A protein surface that mixes charged and oily groups poses an awkward chemical problem. Arginines and glutamates are comfortable in water, so a binder that covers them must replace the interactions they give up, while also fitting the nonpolar side chains between them. The target here, a helix-turn-helix domain-containing protein from Streptomyces, presented such a surface across its helices and connecting loops.

Target sequence: MYRLRVRTLLSAAEKLGDTTGYAIAQRSGVPESSVSRIVRGQSQPGVISLLRLCRTYGLDIDDLIEEIHPVELAS

Starting antibody Fv: VH: QVQLQQPGAELVQPGTSVRLSCKASGYTFTHYYMHWVKQRPGQGLEWIGEIYPHDDLINYNEKFKTKATLTVDKSSSTAYMQLSSLTSEDSAVYYCTRDLGLIFSLLYWGQGTLVTVSA VL: DIQMTQSPASLSASVGETVTITCRASGNIDDSLAWYQQKQGKSPQLLVYNTNKLADGVPSRFSGSESGTQYSLKINSLQPEDFGSYYCQHYIDLPWTFGSGTKLELK

The two are predicted to dock like this:
């Protein structure tokens, strides 16, 4: 199972001066309501949103996605 | 200048509800989460919850999920918190506060509203 | 939920002394930790965020550090305006929680 490393995204965004969901949405083209849910862990990005975030912030998928093991899912 | 304006005090009766206001100015209201924090006299701070004005995304501390209701009015840049079924445990100062950004903590604070629940 | 255990609850010190206040997180907060100062009758004011970053306008006599799950606020050479209450707070995950506070009093 995989999920977005939200803190990695936010740190990369901050380095470009993007400190709000609005700024991330403007730079990445991901809708602001999708960004707001993604950064609070209420949804995971779909493939297109993930690719836009990676392209925008110079991240590859291995930087931004983590594999979740069954023990971690218990939390 | 970011400013969060709150009324100074509210005197209310047990069992009733009160709606606290927080008028924001000096920034784009829809771009930042608005947070609410409770402080009882001589006690620490408790995070109540947050609302994102752009899409009304709300997250509550479970402790307050049945006590507090967060709303915004985007046209007036005002956040509201309604406290229901008031008891003496609700007597406290309530702050609205805005974060510095998504990976940063709370920089801007209202002056707080002292809610007093009297018999 | 992650809890913040703050110590000491109160501390007496003289102007010119150096003091340290600590918070221990019950889990990993990845340095998502802030310190606030609250003077009597006023709103909290952000001093430090992200463990060791000073908020704008905060004097350099304030500093933050960490060791594992323990986080510290150090105040070098106390000034009269530094007396009041101090709180730590994590913001790694919701809900955000605060330490119980430290009242710093003039000896």
């Amino acid at each position: 199972m995989y999920r977005l490393r939200v803190r990695t995204l936010l740190s990369a965004a901050e380095k470009l001066g993007d400190t709000t969901g609005y700024a991330i949405a403007q730079r990445s083209g991901v809708p602001e309501s999708s960004v707001s849910r993604i950064v609070r862990g209420q949804s995971q990005p779909g493939v297109i949103s993930l690719l836009r975030l990676c392209r925008t912030y110079g991240l590859d998928i291995d930087d931004l996605i983590e594999e979740i093991h069954p023990v971690e899912l218990a939390s | 200048q970011v400013q969060l304006q709150q009324p100074g005090a509210e005197l209310v009766q047990p069992g009733t509800s009160v709606r606290l206001s927080c008028k924001a100015s000096g920034y784009t209201f829809t771009h930042y989460y608005m947070h609410w924090v409770k402080q009882r006299p001589g006690q620490g701070l408790e995070w109540i919850g947050e609302i994102y004005p752009h899409d009304d995304l709300i997250n509550y501390n479970e402790k307050f999920k049945t006590k507090a209701t967060l709303t915004v009015d985007k046209s007036s840049s005002t956040a509201y918190m309604q406290l229901s079924s008031l008891t003496s445990e609700d007597s406290a100062v309530y702050y609205c506060t805005r974060d510095l950004g998504l990976i940063f903590s709370l920089l801007y604070w209202g002056q707080g509203t002292l809610v007093t629940v009297s018999a | 939920d992650i809890q913040m255990t703050q110590s000491p609850a109160s501390l007496s010190a003289s102007v010119g002394e150096t003091v340290t206040i600590t918070c221990r997180a019950s889990g990993n907060i990845d340095d998502s930790l802030a310190w606030y100062q609250q003077k009597q009758g006023k709103s909290p004011q952000l001093l430090v965020y992200n463990t060791n970053k000073l908020a704008d306008g905060v004097p350099s006599r304030f500093s933050g550090s960490e060791s594992g799950t323990q986080y510290s606020l150090k105040i070098n050479s106390l000034q009269p305006e530094d007396f009041g209450s101090y709180y730590c707070q994590h913001y790694i995950d919701l809900p955000w929680t605060f330490g119980s506070g430290t009242k710093l009093e003039l000896k």

All structures and binding changes described here came from a model's predictions, not from the lab. Numbering runs sequentially along each chain rather than by an antibody scheme. Binder residues carry the label VH or VL, and unlabelled residues belong to the target.

In the starting complex, CDR-H2 lay along the helix bearing Glu32, Ser36 and Arg37, CDR-H3 reached toward Leu10, Thr19 and Val39, and VL met Arg7. Each variant was built on and compared with the parent, meaning the best design up to that point.

## Variant 1

After VH tyrosine 52 to glutamine, isoleucine 103 to leucine and phenylalanine 104 to leucine, the binder was predicted to hold the target more loosely than the parent did. In CDR-H3, VH Leu103 settled against Arg7, Leu10, Val39 and Arg40, but VH Leu104 gave up the ring's contacts with Glu14 and Thr19. In CDR-H2, glutamine only grazed Glu32 and Ser36, where tyrosine had covered both and hydrogen-bonded to Glu32. VH Asp55 also lost its bond to Ser36. These losses apparently outweighed the new packing.

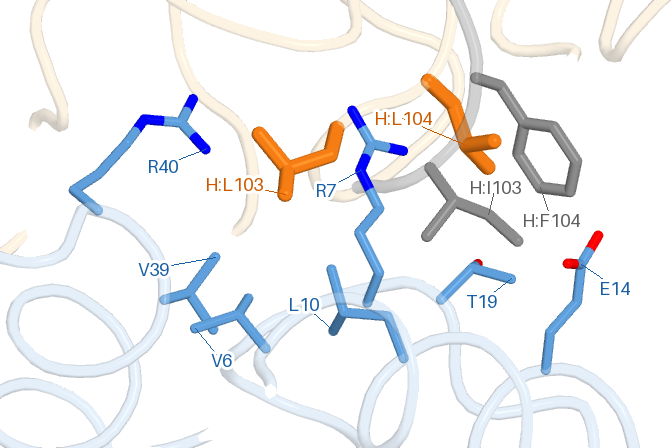
VH isoleucine 103 to leucine and phenylalanine 104 to leucine near target Arg7, Leu10 and Glu14, with old side chains gray, new ones orange and target residues blue. Dashes in these pictures mark polar contacts in a single prediction; the discussion ignores those that don't recur across predictions.

## Variant 2

Given VH tyrosine 33 to phenylalanine, VH isoleucine 103 to arginine and VL isoleucine 92 to glutamate, the model expected improved binding. VH Arg103 formed a salt bridge with Glu14, which isoleucine had hardly reached. In CDR-L3, VL Glu92 replaced nonpolar contact with Arg7 by a salt bridge, and VL Asp30 gained one too. In CDR-H1, VH Phe33 stayed against Arg40 but lacked the hydroxyl that had bonded to the Ser36 backbone. Charge pairing plausibly explained the gain, though no substitution was tested alone. This variant became the parent.

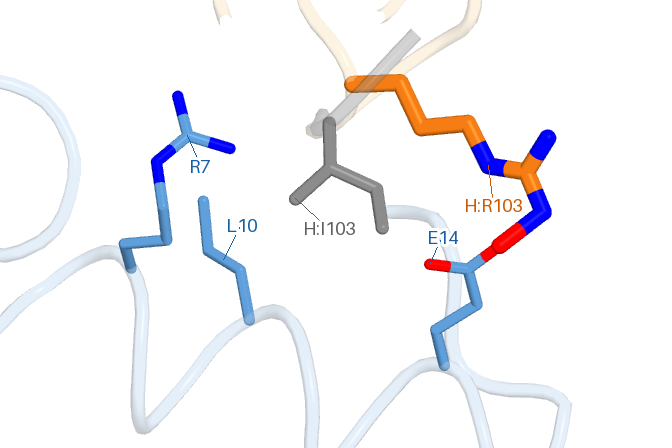
VH isoleucine 103 to arginine, with target Arg7, Leu10 and Glu14.

## Variant 3

For the variant with VH phenylalanine 104 to asparagine and VL aspartate 31 to asparagine, predicted binding strength shrank sharply. The model could not place it reliably on the target. In this parent VH Phe104 had no lasting target contact, whereas VL Asp31 in CDR-L1 paired with Arg7. Removing that charge may have mattered, as may losing a ring that supported CDR-H3.

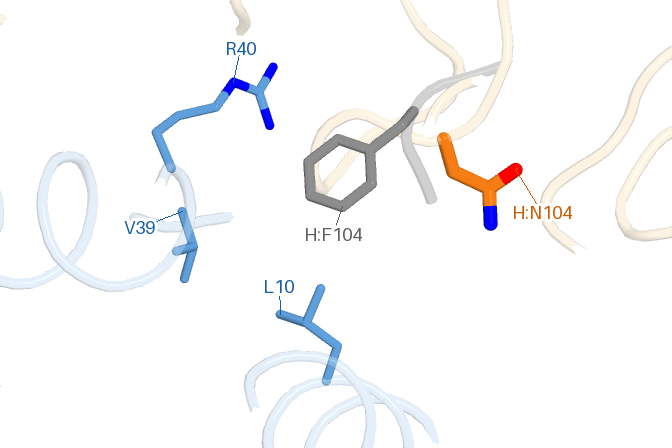
VH phenylalanine 104 to asparagine, laid onto the parent's pose near target Leu10, Val39 and Arg40.

## Variant 4

Against the target, the variant with VH aspartate 99 to isoleucine and phenylalanine 104 to tryptophan performed far worse in the model than the parent. The larger ring made new contacts with Leu10, Val39 and Arg40, while VH position 99 only brushed Arg40 before and after. The contacts did not explain the decline, although removing an acid near an arginine could have been costly.

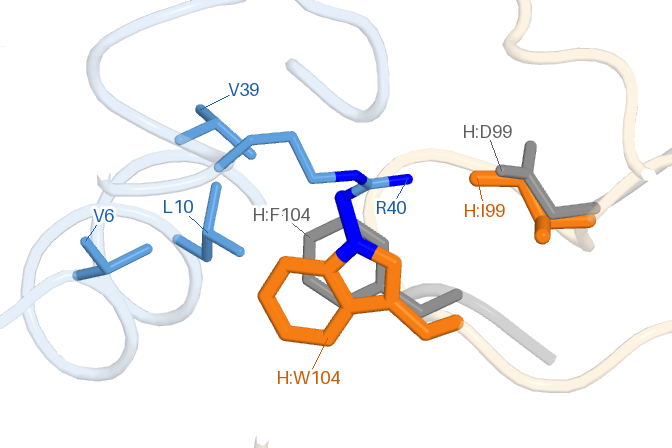
VH phenylalanine 104 to tryptophan and aspartate 99 to isoleucine, with target Leu10, Val39 and Arg40.

## Variant 5

After VL serine 32 to tyrosine and proline 95 to leucine, the binder was predicted to grip the target more tightly than the parent did. Serine had hydrogen-bonded to Arg7, and tyrosine instead lay against it, a natural pairing of an aromatic ring with arginine's flat, charged group. VL position 95 had no steady target contact in either form, but neighbouring VL Leu94 now met Arg40 and Gln42, perhaps because CDR-L3 adjusted without its proline. VH Arg103 gained contact with Thr19, while VL Glu92 lost its salt bridge to Arg7. Both substitutions were carried forward in the new parent.

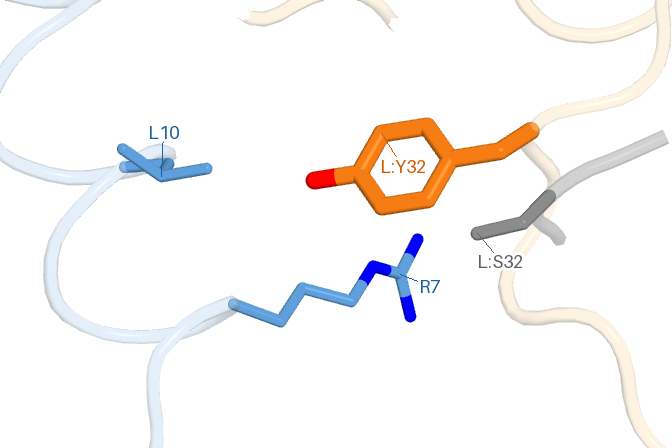
VL serine 32 to tyrosine, with target Arg7 and Leu10.

## Variant 6

Given VH glycine 101 to leucine and phenylalanine 104 to glutamine, the model expected greatly diminished binding. VH Leu101 reached Leu10, Thr20 and Val39, but VH Leu102 lost Thr20, Val39 and its backbone hydrogen bond with Thr19. The added side chain seemed to have displaced its neighbour. Glutamine also only skimmed Leu10, against which VH Phe104 rested in this parent.

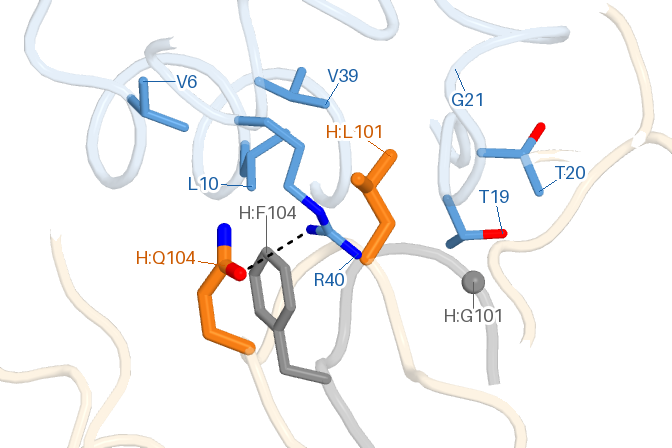
VH glycine 101 to leucine and phenylalanine 104 to glutamine, with target Leu10, Thr19, Thr20 and Val39.

## Variant 7

For the variant with VH tyrosine 32 to asparagine and VL leucine 94 to methionine, predicted binding strength fell. Methionine kept leucine's contacts with Arg40 and Gln42, whereas the short asparagine in CDR-H1 no longer reached Thr20. Losing the ring's cover over that target loop was the likelier cause.

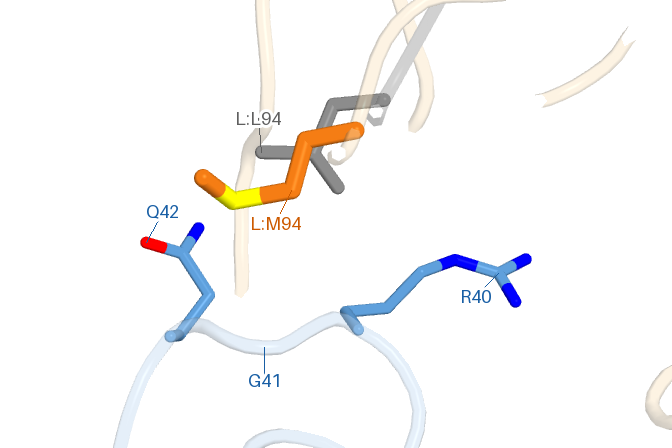
VL leucine 94 to methionine, with target Arg40, Gly41 and Gln42.

## Variant 8

The variant with VH phenylalanine 33 to proline, VH tyrosine 52 to histidine and VL tyrosine 32 to lysine was predicted to perform far worse than the parent. No dependable binding geometry emerged. The replaced rings had covered Arg40, Glu32 and Arg7, respectively. Proline could also have distorted CDR-H1, and lysine would have brought positive charge toward Arg7.

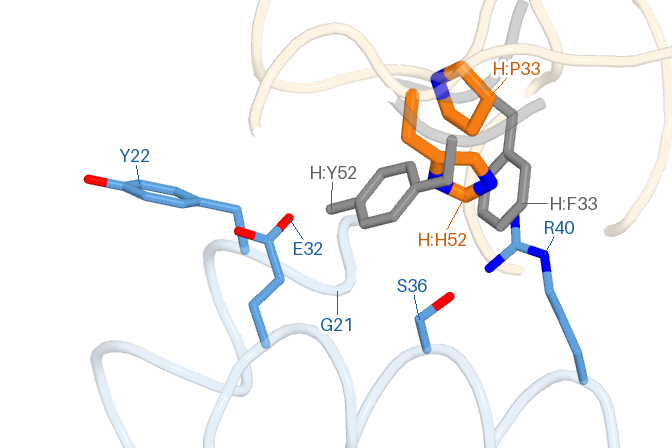
VH tyrosine 52 to histidine and phenylalanine 33 to proline, with target Glu32, Ser36 and Arg40.

## Variant 9

After VH histidine 31 to asparagine, VH leucine 102 to aspartate and VL tyrosine 32 to threonine, the predicted hold was much looser than the parent's. The model found no convincing complex. VH Leu102 had nestled among Leu10, Thr19, Thr20 and Val39, where a carboxylate would probably shed water without finding a countercharge. The other substitutions removed rings from beside Tyr22 and Arg7.

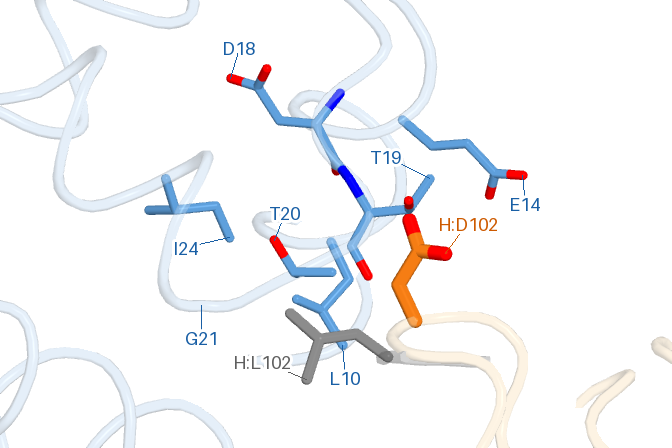
VH leucine 102 to aspartate, laid onto the parent's pose near target Leu10, Thr19 and Thr20.

## Variant 10

Given VH aspartate 55 to serine, leucine 57 to methionine and leucine 102 to isoleucine, the model expected much weaker binding. It left the binder's position uncertain. VH Asp55 had hydrogen-bonded to Ser36 and formed a salt bridge with Arg37, which serine could not do, and VH Leu57 had lain over the same residues. Isoleucine kept VH position 102 hydrophobic, but its branching beside the backbone may have fitted poorly.

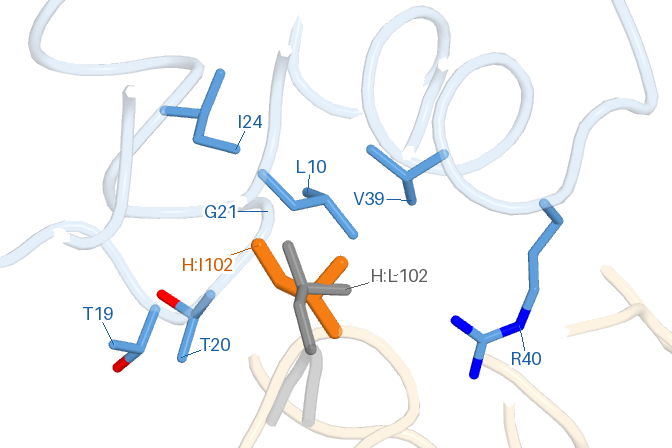
VH leucine 102 to isoleucine, laid onto the parent's pose near target Leu10, Thr19, Thr20 and Val39.

## Variant 11

For the variant with VH tyrosine 52 to lysine, VH asparagine 59 to leucine and VL leucine 94 to tryptophan, predicted binding strength stayed about the same. Lysine took over tyrosine's partners, forming a salt bridge with Glu32 and a hydrogen bond to Ser36. VH Leu59 traded a hydrogen bond to Gln42 for packing against Arg40 and Gln42, and VL Trp94 retained only Arg40. VH Asp55 lost its pairing with Arg37 and sat close to the like-charged Glu32. Gains and losses seemed to cancel, and the parent was kept.

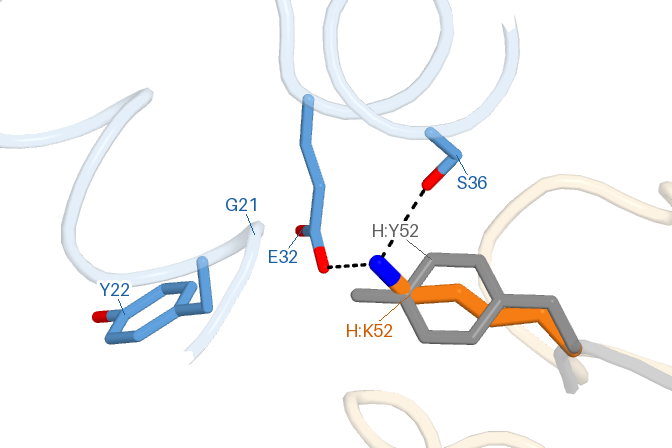
VH tyrosine 52 to lysine, with target Tyr22, Glu32 and Ser36.

## Variant 12

Against the target, the variant with VH asparagine 59 to arginine, VH phenylalanine 104 to tyrosine and VL tyrosine 91 to leucine was predicted to perform on par with the parent. VH Tyr104 preserved the aromatic contact with Leu10, and VL position 91 lost only a marginal touch on Arg40. VH Arg59 gave up the hydrogen bond to Gln42 but lay along Arg40 and Gln42, perhaps offsetting its repulsion from Arg40. The parent again stayed.

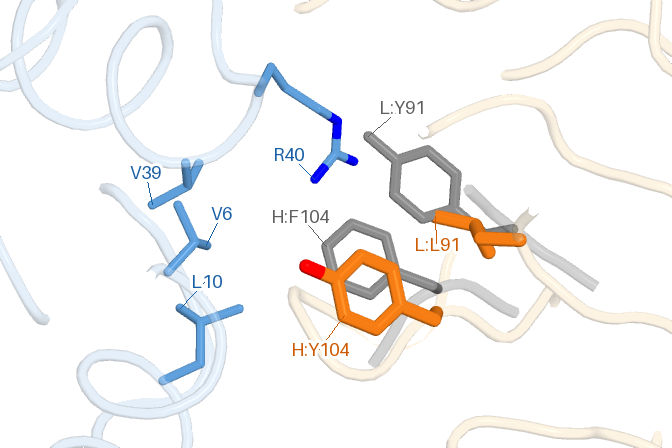
VH phenylalanine 104 to tyrosine and VL tyrosine 91 to leucine, with target Leu10, Val39 and Arg40.

## Variant 13

After VH glycine 101 to aspartate, VH phenylalanine 104 to alanine and VL tyrosine 91 to isoleucine, the binder was predicted to hold on far more loosely. Its placement was unresolved. Alanine removed the ring from Leu10, and VL Tyr91 had been only at the fringe of Arg40. Like the leucine tried there earlier, aspartate may have crowded the turn where glycine passed Thr19 and Thr20.

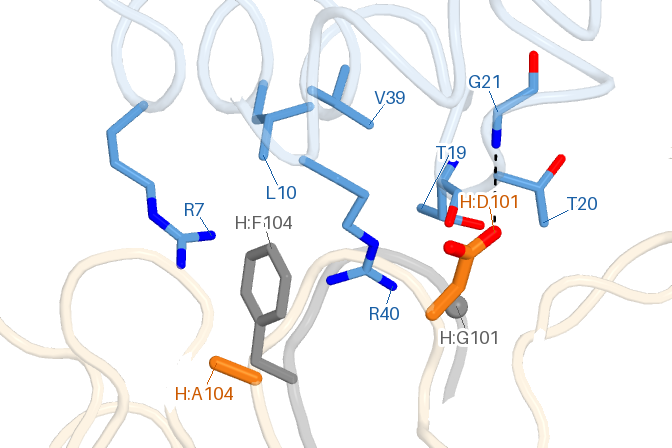
VH glycine 101 to aspartate and phenylalanine 104 to alanine, with target Leu10, Thr19 and Thr20.

## Variant 14

Given VH tyrosine 52 to phenylalanine, VH aspartate 55 to glutamate and VL aspartate 30 to asparagine, the model expected severely diminished binding. It offered no trustworthy arrangement. Each substitution looked conservative, yet phenylalanine lacked the hydroxyl for Glu32, asparagine lacked the charge for Arg7, and glutamate may have been too long to engage Ser36 and Arg37 together.

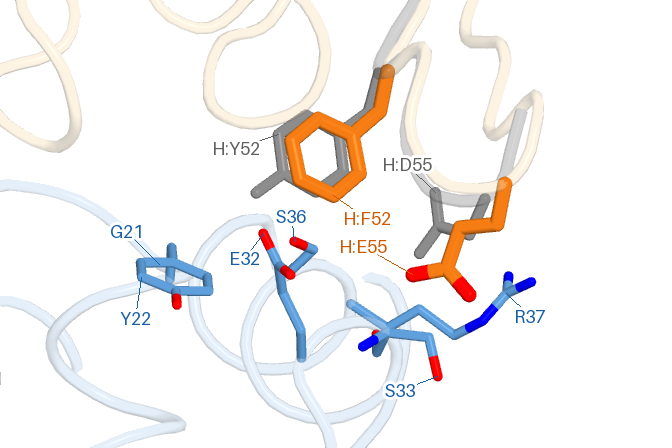
VH tyrosine 52 to phenylalanine and aspartate 55 to glutamate, with target Glu32, Ser36 and Arg37.

## Variant 15

For the variant with VH tyrosine 52 to arginine, leucine 57 to methionine and aspartate 99 to threonine, predicted binding strength dropped steeply. The model did not settle on a complex. Arginine might have paired with Glu32 as lysine had, but threonine removed the salt bridge that VH Asp99 made with Arg40 in this parent. Methionine also changed the side chain covering Ser36 and Arg37, so the cause remained ambiguous.

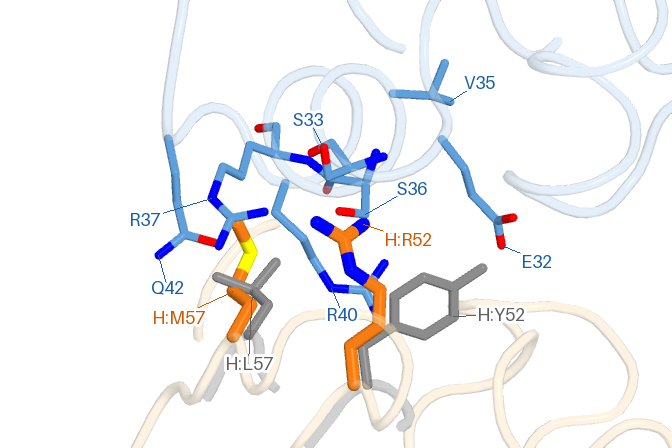
VH tyrosine 52 to arginine and leucine 57 to methionine, laid onto the parent's pose near target Glu32, Ser36 and Arg37.

## Variant 16

The variant with VH tyrosine 52 to aspartate and asparagine 59 to phenylalanine performed far worse than the parent in the prediction. Aspartate put a negative charge beside Glu32, where tyrosine had made a hydrogen bond, and VH Asp55 lost its hold on Ser33, Ser36 and Arg37. VH Phe59 rested against Arg40 and Gln42, much as leucine had in a variant that matched the parent. This pointed to repulsion from Glu32 as the likelier problem.

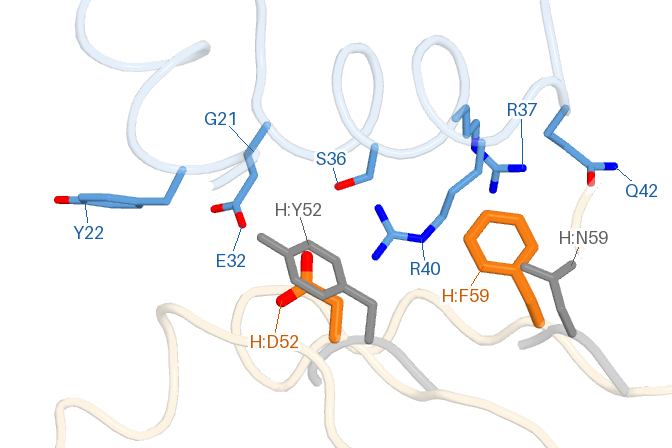
VH tyrosine 52 to aspartate and asparagine 59 to phenylalanine, with target Glu32, Arg40 and Gln42.

## Variant 17

After VH tyrosine 52 to glutamine, asparagine 59 to glutamine and leucine 102 to tyrosine, the predicted grip was much weaker than the parent's. No reliable binding mode was found. Glutamine at VH position 52 had earlier engaged Glu32 poorly, and lengthening VH Asn59 may have disturbed its bond to Gln42. Tyrosine may have been too bulky for leucine's niche by Leu10 and Val39.

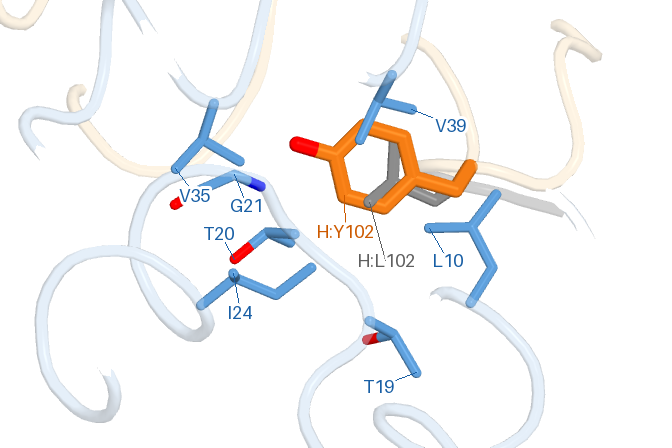
VH leucine 102 to tyrosine, with target Leu10, Thr19, Thr20 and Val39.

## Variant 18

Given VH histidine 31 to glutamine, aspartate 55 to glycine and leucine 57 to isoleucine, the model expected far poorer binding. It could not dock the variant with confidence. Glycine removed the carboxylate that had engaged Ser36 and Arg37, isoleucine reshaped the adjacent nonpolar surface, and glutamine replaced the ring beside Tyr22. Their separate effects could not be told apart.

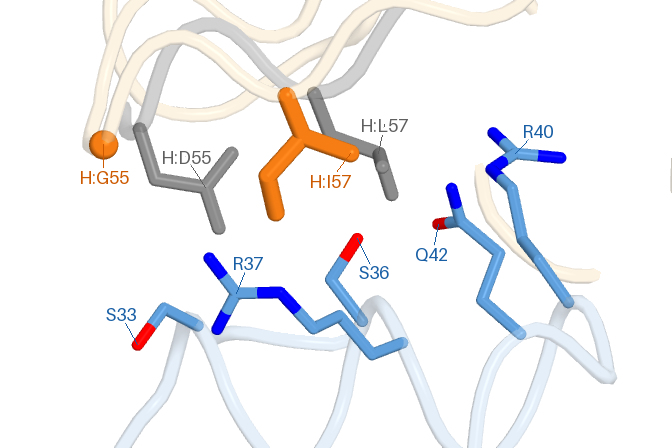
VH leucine 57 to isoleucine and aspartate 55 to glycine, with target Ser33, Ser36 and Arg37.

## The resulting design

The best design overall was variant 5, carrying VH Phe33 and Arg103 with VL Tyr32, Glu92 and Leu95. It was predicted to bind far better than the starting Fv, with a confidently modelled interface.

Final sequence: VH: QVQLQQPGAELVQPGTSVRLSCKASGYTFTHYFMHWVKQRPGQGLEWIGEIYPHDDLINYNEKFKTKATLTVDKSSSTAYMQLSSLTSEDSAVYYCTRDLGLRFSLLYWGQGTLVTVSA VL: DIQMTQSPASLSASVGETVTITCRASGNIDDYLAWYQQKQGKSPQLLVYNTNKLADGVPSRFSGSESGTQYSLKINSLQPEDFGSYYCQHYEDLLWTFGSGTKLELK

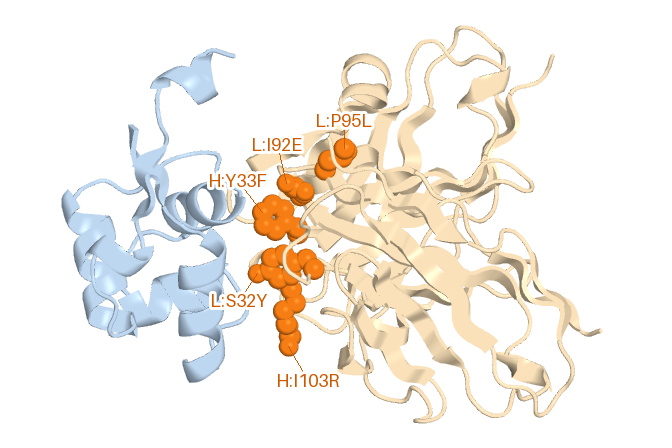
The whole final complex, with the target pale blue, the binder pale orange and side chains that differ from the start as orange spheres.

Because substitutions always came in groups, the preferences at single positions remained inferences. The predictions favored meeting the target's arginines with acids and rings together: VL Asp30, Asp31 and Tyr32 around Arg7, and VH Glu50, Asp99 and Phe33 around Arg40. Ser36 and Arg37 were served by a short acid at VH position 55 and leucine at VH position 57. Glu32 appeared to want a long hydrogen-bond donor at VH position 52, either tyrosine or, in one combination, lysine.

At the nonpolar patch around Leu10 and Val39, the predictions favored VH Leu102 with its backbone bonded to Thr19, glycine just before it, and phenylalanine or tyrosine at VH position 104. VH Tyr32 covered Thr20 at the edge, while VH position 59, facing Gln42, accepted leucine or arginine as well as asparagine. The computed results argued against neutralizing the acids that paired with arginines, placing an acid beside Glu32, adding a side chain at VH position 101, or changing the size, shape or charge of VH Leu102.